# Recognizing helices and a chain terminus: a nanobody against L-2,4-diaminobutyric acid acetyltransferase

A site that mixes exposed hydrophobic side chains, charges and open backbone poses a chemical problem: a binder must cover the nonpolar surface without leaving polar groups stripped of water and unpaired. Such a site, made of helices, loops and the C-terminal tail, was the target here, on an L-2,4-diaminobutyric acid acetyltransferase from the TACK group of archaea.

Target sequence: MSQITFSKPTVSDGKEIFRLVRENPPLDENSEYFYLLLCHHFSETCVVAKQNSQVVGFITGYVPPNEEKTLFVWQAAVSPKLRGKGIAAKMLYSILQRENLRNFEFVEATLAPSNKSSYSFLISFANDLGTNFTKSPLFTKDKFGESKHEEEELIRIGPFKTQKLVEVFA

Starting nanobody (VHH), 117 residues: QVQLVESGGGLVQAGDSLRLSCAASGRTSTLVAMGWFRQAPGKERERVASINDLTGSTDYADSVKGRFTISRDNAKRTLYLQMNTLKPEDTAVYYCAALSMANRLYWGQGTQVTVSS

Here is the predicted structure of the unmutated complex.
Amino acid sequence: MSQITFSKPTVSDGKEIFRLVRENPPLDENSEYFYLLLCHHFSETCVVAKQNSQVVGFITGYVPPNEEKTLFVWQAAVSPKLRGKGIAAKMLYSILQRENLRNFEFVEATLAPSNKSSYSFLISFANDLGTNFTKSPLFTKDKFGESKHEEEELIRIGPFKTQKLVEVFA
Amino acid sequence: QVQLVESGGGLVQAGDSLRLSCAASGRTSTLVAMGWFRQAPGKERERVASINDLTGSTDYADSVKGRFTISRDNAKRTLYLQMNTLKPEDTAVYYCAALSMANRLYWGQGTQVTVSS
């Protein structure tokens, strides 16, 4: 019965995003301040999913400076209780639908090879958009200093054209 | 990948109410909008009502505002159209439609609604 809604985050959502990151290993933790700053400066390329006024999912992302038609997804999570219901895909798609943003042609993210669930999600999302993806090296293991962090590969979905919902059902 | 089946049409008198149902099956998690369209003989298909799954907002054609209500039961994967105060000009085949993330538009086979005076 409880509906899930998708919206731009506000600064007050930052603490809830921070909580979800801590609850969702292996996501890299950042300071709470970082999430406040993302909600403040980058709300247009981020999204929260809410159920009963509680944040149950989020995506943080931005437009890379020399790639105007690319959305880079930084972090994404859905509450474990709500996984497998298409929420992550709808969150990402809702960003792509925003009327005041440029029409994106690509979605990018980095993933460790061991992160099979996120990899499967991105493949499925590319299929849902009717497009392809590529995989290439980006942050090889030697770029990480003393950490035991896996390499991070670049996944690039596109090119695609997403027609705005207002144009189809108006 | 998505199948839509309408039901609930029929012959009614002007002023009556009727409730249409649309059962959705298949990969319904990829759907981002649903709606009802209608087509009267000799006319083009027109939008009647829609739901945006991303925002939850609804929209209605002017000719049905205040009389028709679109709703959805996500647990049953069913879309409804409650049609009150029916008029002869509402006579048409009513189609359920759904839009996927890939901008693919799915249609049901339609259900006839006939409103006699």

All structures and binding effects were computed, and none was measured. Numbering runs sequentially along each chain, rather than by an antibody scheme. Each step made substitutions in the baseline, the best design up to that point.

In the starting model, the binder's V32, L54 and M101 gathered around the target's helical Y93. Its A33, F37, R47, S50, L99 and L105 surrounded F169 in the target's tail, and its R27 formed a salt bridge with the target's D128.

## The CDR loops and the helical face

The first step was N52L+A102H. N52 in CDR2 had grazed the target's L165, while A102 in CDR3 had rested on L129 and made a backbone-to-backbone hydrogen bond with D128. Taken as a pair, the substitutions appeared to disfavor predicted binding, and the baseline stood. No reliable pose emerged, so neither could be singled out.

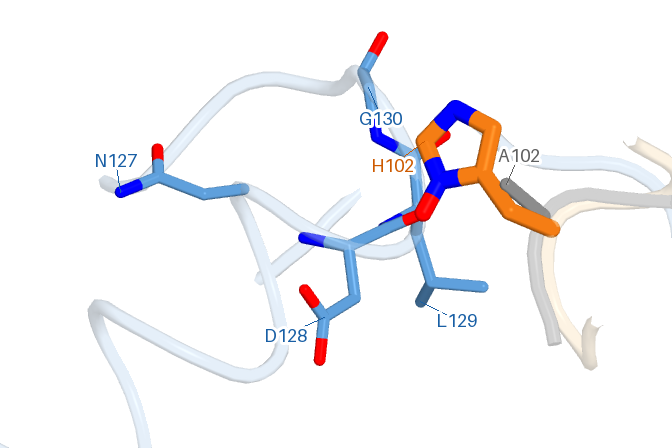
A102H near the target's N127, D128, L129 and G130, with the old side chain in gray, the new one in orange and target residues in blue. Here and below, any dashes link polar atoms that lie close in one sampled model; the text follows the consensus of the predictions, so the two can differ.

S100D altered a CDR3 serine that had only brushed the target's Y93. The predicted outcome was a gain in binding, and D100 entered the baseline. The aspartate held no persistent contact with the target, so the contacts did not explain the gain; an effect on loop shape or overall charge was possible.

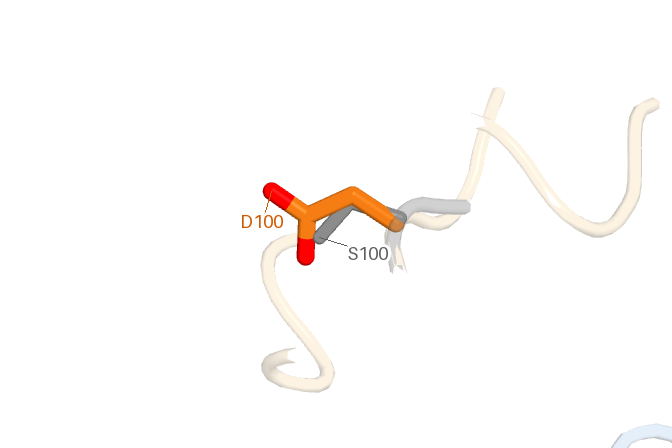
S100D, with no target residue close enough to be drawn.

A97T enlarged a residue at the base of CDR3 that had lain at the edge of the target's F169. Following it, the target was expected to be bound about as well as by the baseline, which kept A97. Threonine was just as marginal a contact, and the binder's L105 left F169. The extra bulk seemed to buy nothing.

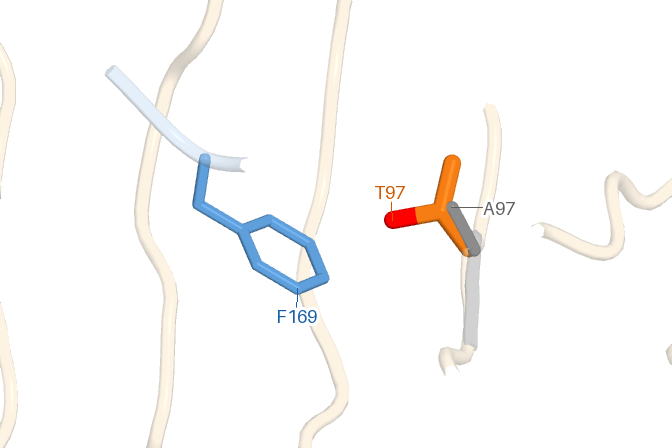
A97T beside the target's F169.

V32L+A33V changed neighbors in CDR1: V32 had lain against the target's Y93 and L165, and A33 against F169. Together they appeared to disfavor binding strongly in the prediction, and were dropped. The complex could not be modelled with confidence. Both added bulk at existing contacts, so crowding at either position was plausible.

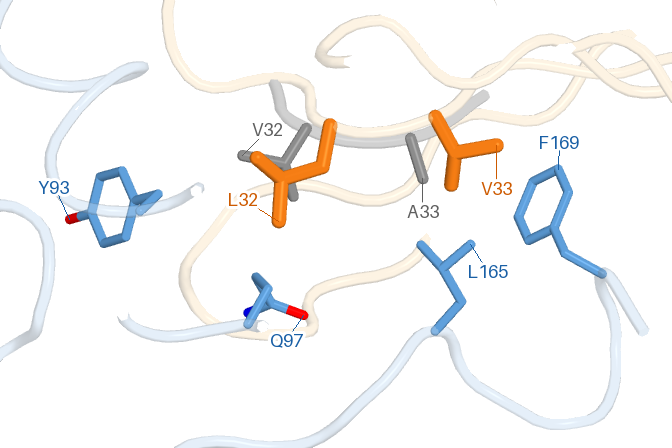
V32L+A33V with the target's Y93, Q97, L165 and F169.

A102R returned to the alanine that met the target's D128 backbone and L129. The computed outcome was a loss of binding, and alanine stayed. Arginine preserved the backbone hydrogen bond and lay along D128, L129 and G130, but formed no salt bridge. Confining a long, charged side chain without a partner may have cost more than the added contact returned.

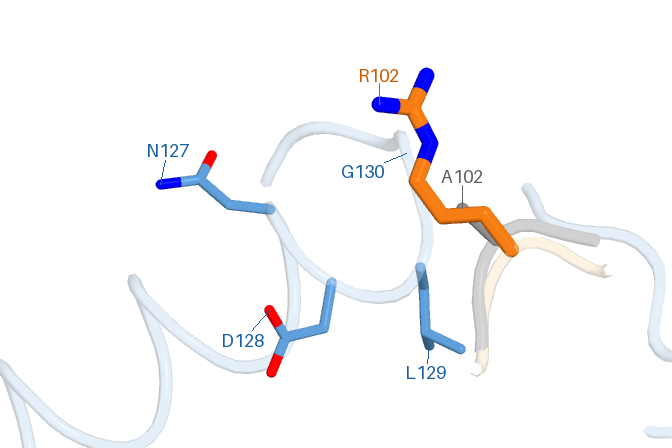
A102R alongside the target's N127, D128, L129 and G130.

L54F+A102T combined another change to that alanine with one in CDR2, where L54 had covered the target's K90, Y93 and S94. The target was predicted to be bound less well than by the baseline, and neither was kept. With no dependable pose, the cause remained open, although every design with a larger residue at 102 had fared worse.

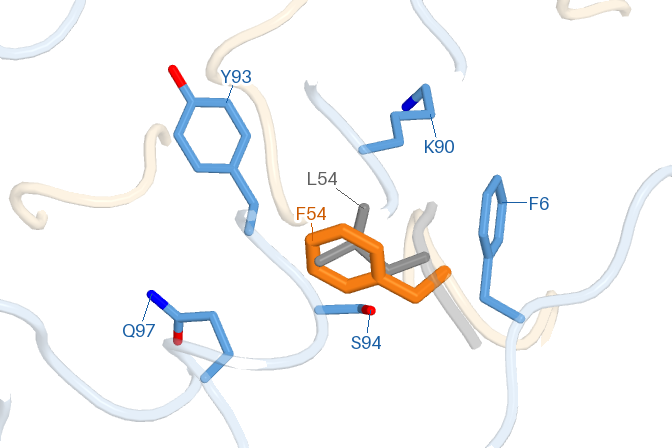
L54F with the target's F6, K90, Y93, S94 and Q97.

M101L replaced a CDR3 methionine that had spanned the target's A89, K90, Y93 and D128. Taken on its own, it appeared to weaken modelled binding and was set aside. Leucine retained only Y93 and D128. The binder's A102 lost its hydrogen bond to D128, although R104 gained one to that backbone and L54 one to the backbone of the target's F6. Methionine's longer, unbranched chain probably reached between the helices better.

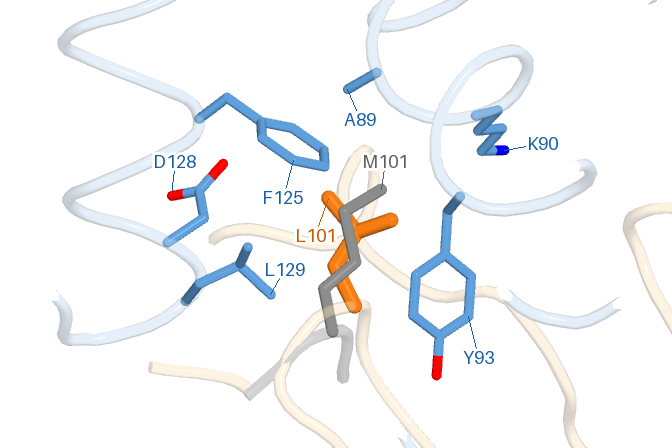
M101L among the target's A89, K90, Y93, F125, D128 and L129.

N103R lengthened a CDR3 residue that had skimmed the target's Y93, K161 and Q163. The outcome was a predicted loss of binding, so N103 remained. No trustworthy pose was available, but a positive charge near the target's K161 could have been unwelcome.

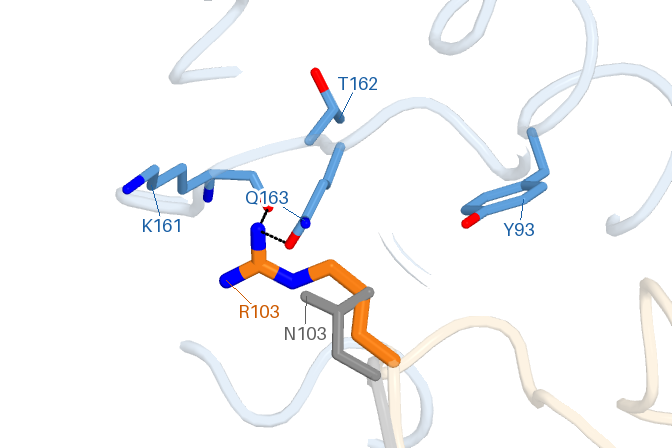
N103R near the target's Y93, K161, T162 and Q163.

## CDR1 between helix and tail

A33R introduced a charge where the binder's alanine had touched the target's F169. Binding was expected to be poorer than with the baseline, and A33 was retained. The pose was again uncertain. As with the earlier pair containing valine here, too little room beside the ring was a reasonable inference.

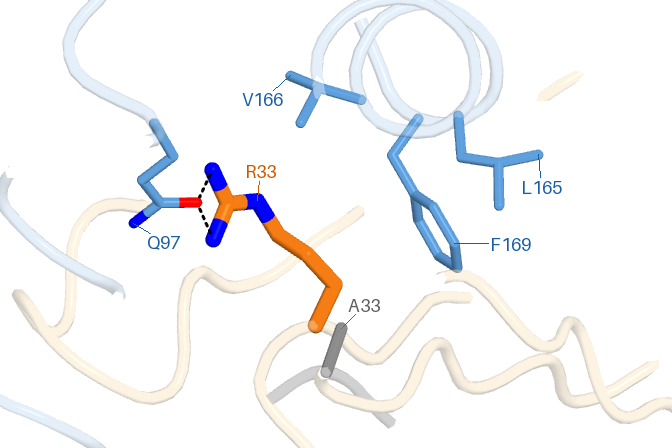
A33R with the target's Q97, L165, V166 and F169.

L31W changed a CDR1 residue whose backbone had been hydrogen-bonded to the target's K90. By itself it appeared to be binding-neutral in the model and was not adopted. Tryptophan scarcely reached K90. The binder's T30 gained contact with that lysine, M101 traded it for the target's F125, and N103 bonded to Q163. These shifts may have balanced out, with the large ring finding little to cover.

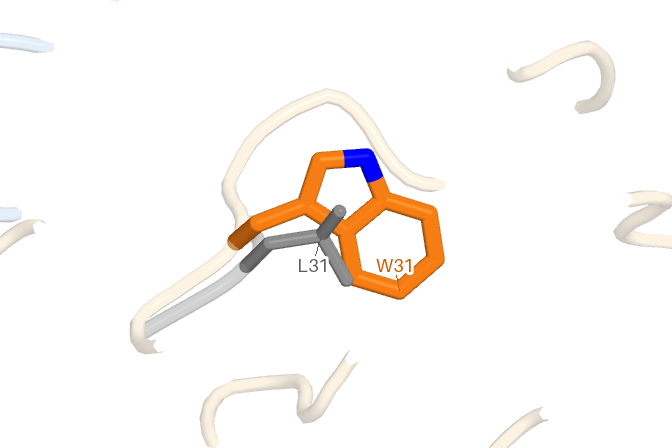
L31W, with no target residue near enough to be shown.

## The C-terminal tail and its surroundings

L99F altered the CDR3 leucine that had lain against the target's L165, V168 and F169. The computed outcome was a gain in binding, and F99 joined D100 in the baseline. The ring contacted Q163, L165 and V168, and in later models of the baseline F169 as well. A broad, rigid, nonpolar face probably covered this hydrophobic stretch more fully.

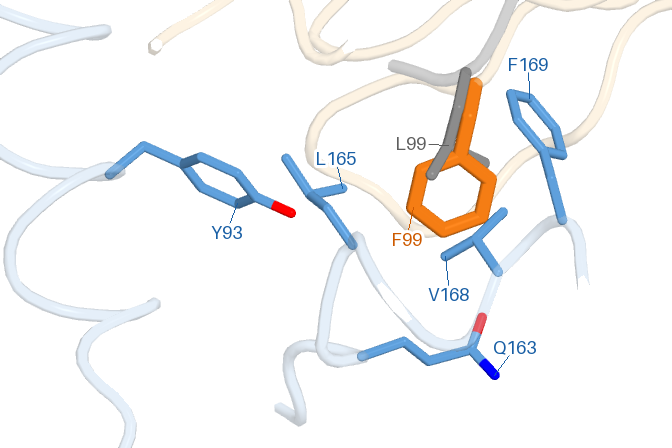
L99F with the target's Y93, Q163, L165, V168 and F169.

S50E placed an acid in CDR2, where serine had touched the target's F169. Following it, the target was predicted to be bound more weakly than by the baseline, which was unchanged. Glutamate still met F169, but the binder's R47 lost its hydrogen bond to that residue's backbone. A carboxylate cannot donate hydrogen bonds to the tail's carbonyls, and it may also have diverted the arginine.

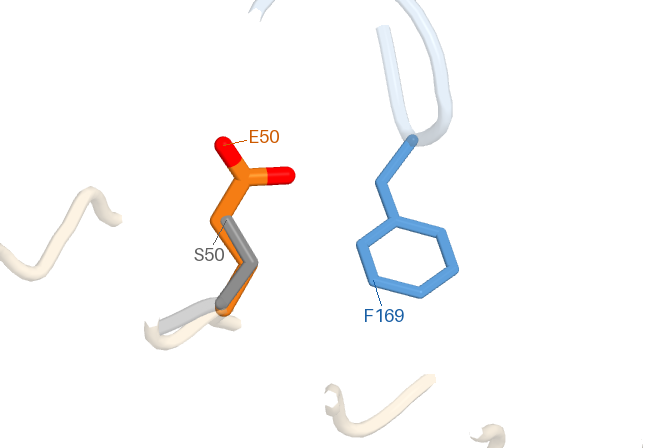
S50E next to the target's F169.

L31F+G35S changed CDR1 residues that had made only glancing contacts, L31 with the target's K90 and G35 with F169. Taken together, they appeared to disfavor predicted binding heavily and were discarded. F31 stayed peripheral, while S35 pressed against F169. The binder's R27 and T30 lost their contacts with D128, and M101 moved from K90 to F125. Since a large ring at 31 had been tolerated before, crowding by serine was the likelier cause, though it was not tested alone.

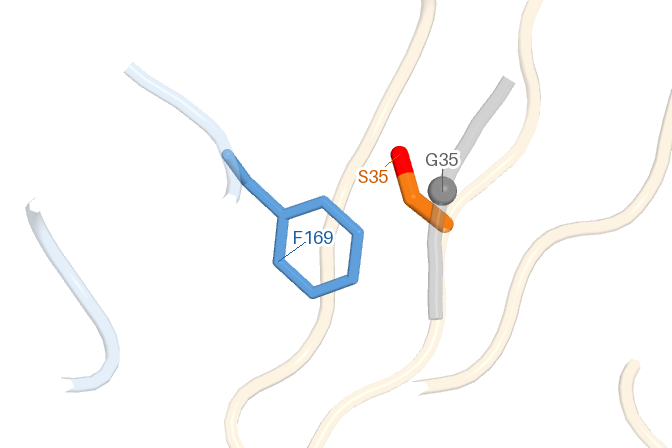
G35S beside the target's F169.

T30I+S50K acted on both sides of the site: T30 in CDR1 had rested on the target's D128, and S50 on F169. The predicted outcome was a gain in binding, and both passed into the baseline. I30 contacted K90 as well as D128. K50 kept the F169 contact and hydrogen-bonded to the backbone of V166 and V168, while the binder's R27 lost its salt bridge. Lysine offered the donor that glutamate had lacked, but the credit could not be divided between K50 and I30.

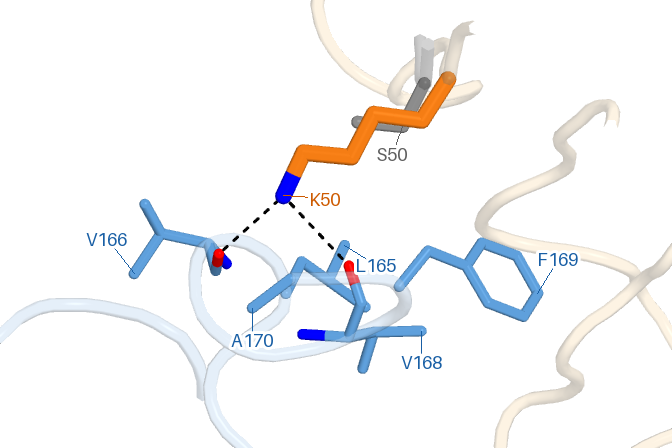
S50K with the target's L165, V166, V168, F169 and A170.

## The surface around the target's Y93 and L165

V32I added one carbon to the CDR1 valine seated against the target's Y93 and L165. The target was expected to be bound less well than by the baseline, so valine stayed. Isoleucine touched the same residues, leaving the loss unexplained by contacts. A space already filled by valine would fit both this result and the earlier pair containing leucine.

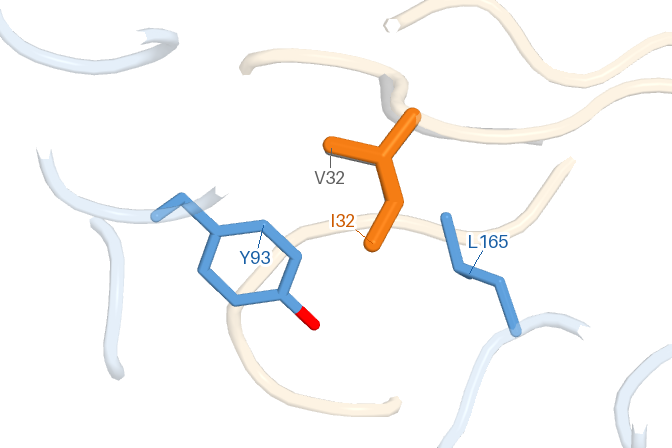
V32I against the target's Y93 and L165.

F99M exchanged the ring that had covered the target's Q163, L165, V168 and F169 for a flexible chain. On its own, it appeared to weaken computed binding sharply and was rejected. Methionine held only L165 and F169. The binder's N103 and L105 took up Q163 and V168, but K50 lost its bond to V168, I30 left D128 and L54 left L165. The ring had probably helped to hold the tail in position.

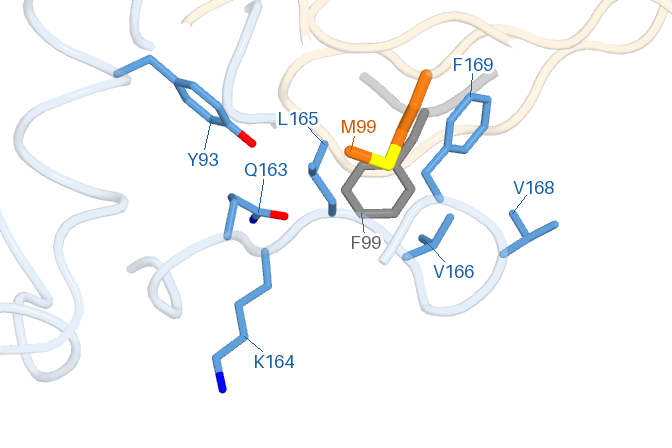
F99M with the target's Y93, Q163, K164, L165, V166, V168 and F169.

A97R+F99Y changed that same phenylalanine together with A97, which by then sat against the target's F169. The outcome was a large predicted loss of binding, and neither was carried forward. R97 merely skirted V168 and F169, and Y99 kept only V168. The binder's A33 gained L165, but F37 left F169 and K50 lost its backbone bonds. Either the bulky charge or the added hydroxyl could have dislodged the tail.

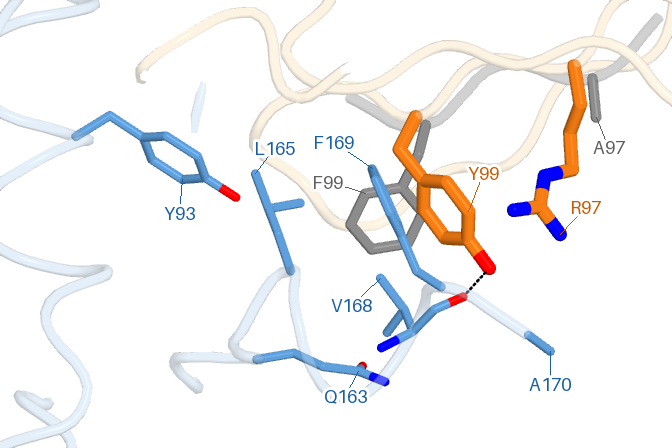
A97R+F99Y with the target's Y93, Q163, L165, V168, F169 and A170.

F99H put a smaller, polar ring in place of the phenylalanine covering the target's Q163, L165, V168 and F169. Binding was predicted to be far worse than with the baseline, which kept F99. Histidine touched all but Q163 and hydrogen-bonded to the L165 backbone, yet the pose shifted. The binder's R27 engaged S124 and D128, and its D53 paired with K90, while I30 lost K90, V32 lost L165 and K50 lost its bond to V166. The new polar links apparently could not replace the nonpolar fit.

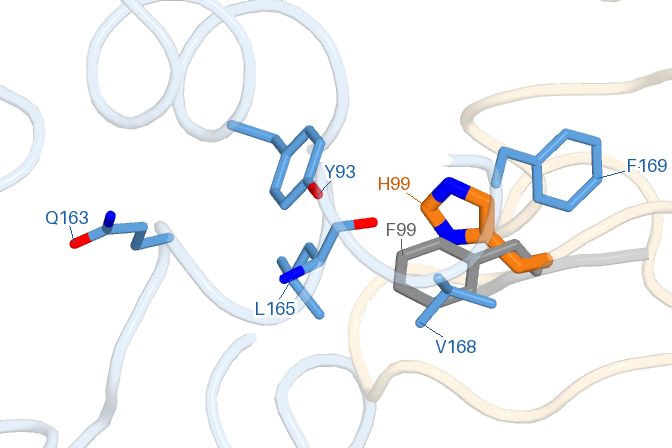
F99H with the target's Y93, Q163, L165, V168 and F169.

## The assembled interface

The best design carried T30I+S50K+L99F+S100D. Its predicted binding was far better than that of the starting nanobody, and its interface was modelled with confidence.

Final sequence: QVQLVESGGGLVQAGDSLRLSCAASGRTSILVAMGWFRQAPGKERERVAKINDLTGSTDYADSVKGRFTISRDNAKRTLYLQMNTLKPEDTAVYYCAAFDMANRLYWGQGTQVTVSS

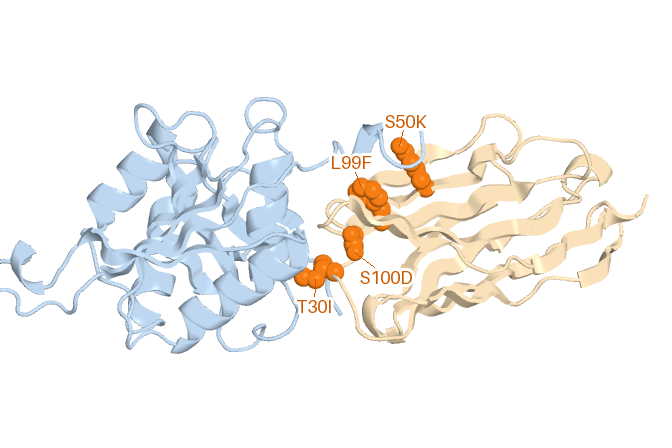
The final complex, with the target in pale blue, the binder in pale orange and the side chains that differ from the start as orange spheres.

## What the target asked of a binder

At the target's tail, the predictions favored a nonpolar aromatic ring at binder position 99, with phenylalanine ahead of leucine and well ahead of methionine or histidine. The target's F169 was enclosed by the binder's A33, F37, A97 and L105, while R47 and K50 supplied hydrogen bonds to the tail's backbone. Lysine at 50 was favored in company with isoleucine at 30, whereas glutamate was disfavored.

On the helical face, the predictions favored valine at 32 and a long, flexible methionine at 101, with L54 also covering the target's Y93. They favored a small alanine at 102, where the backbones met, and asparagine over arginine at 103. Aspartate at 100 helped without a steady contact, and the R27 salt bridge was not needed in the best design.

The changes to avoid, by these predictions, were added bulk at 32, 33 and 102 and, less certainly, at 35, along with arginine at 97 combined with tyrosine at 99. New contacts alone were a poor guide: the favored designs kept a close nonpolar fit and offered donors to the target's exposed backbone.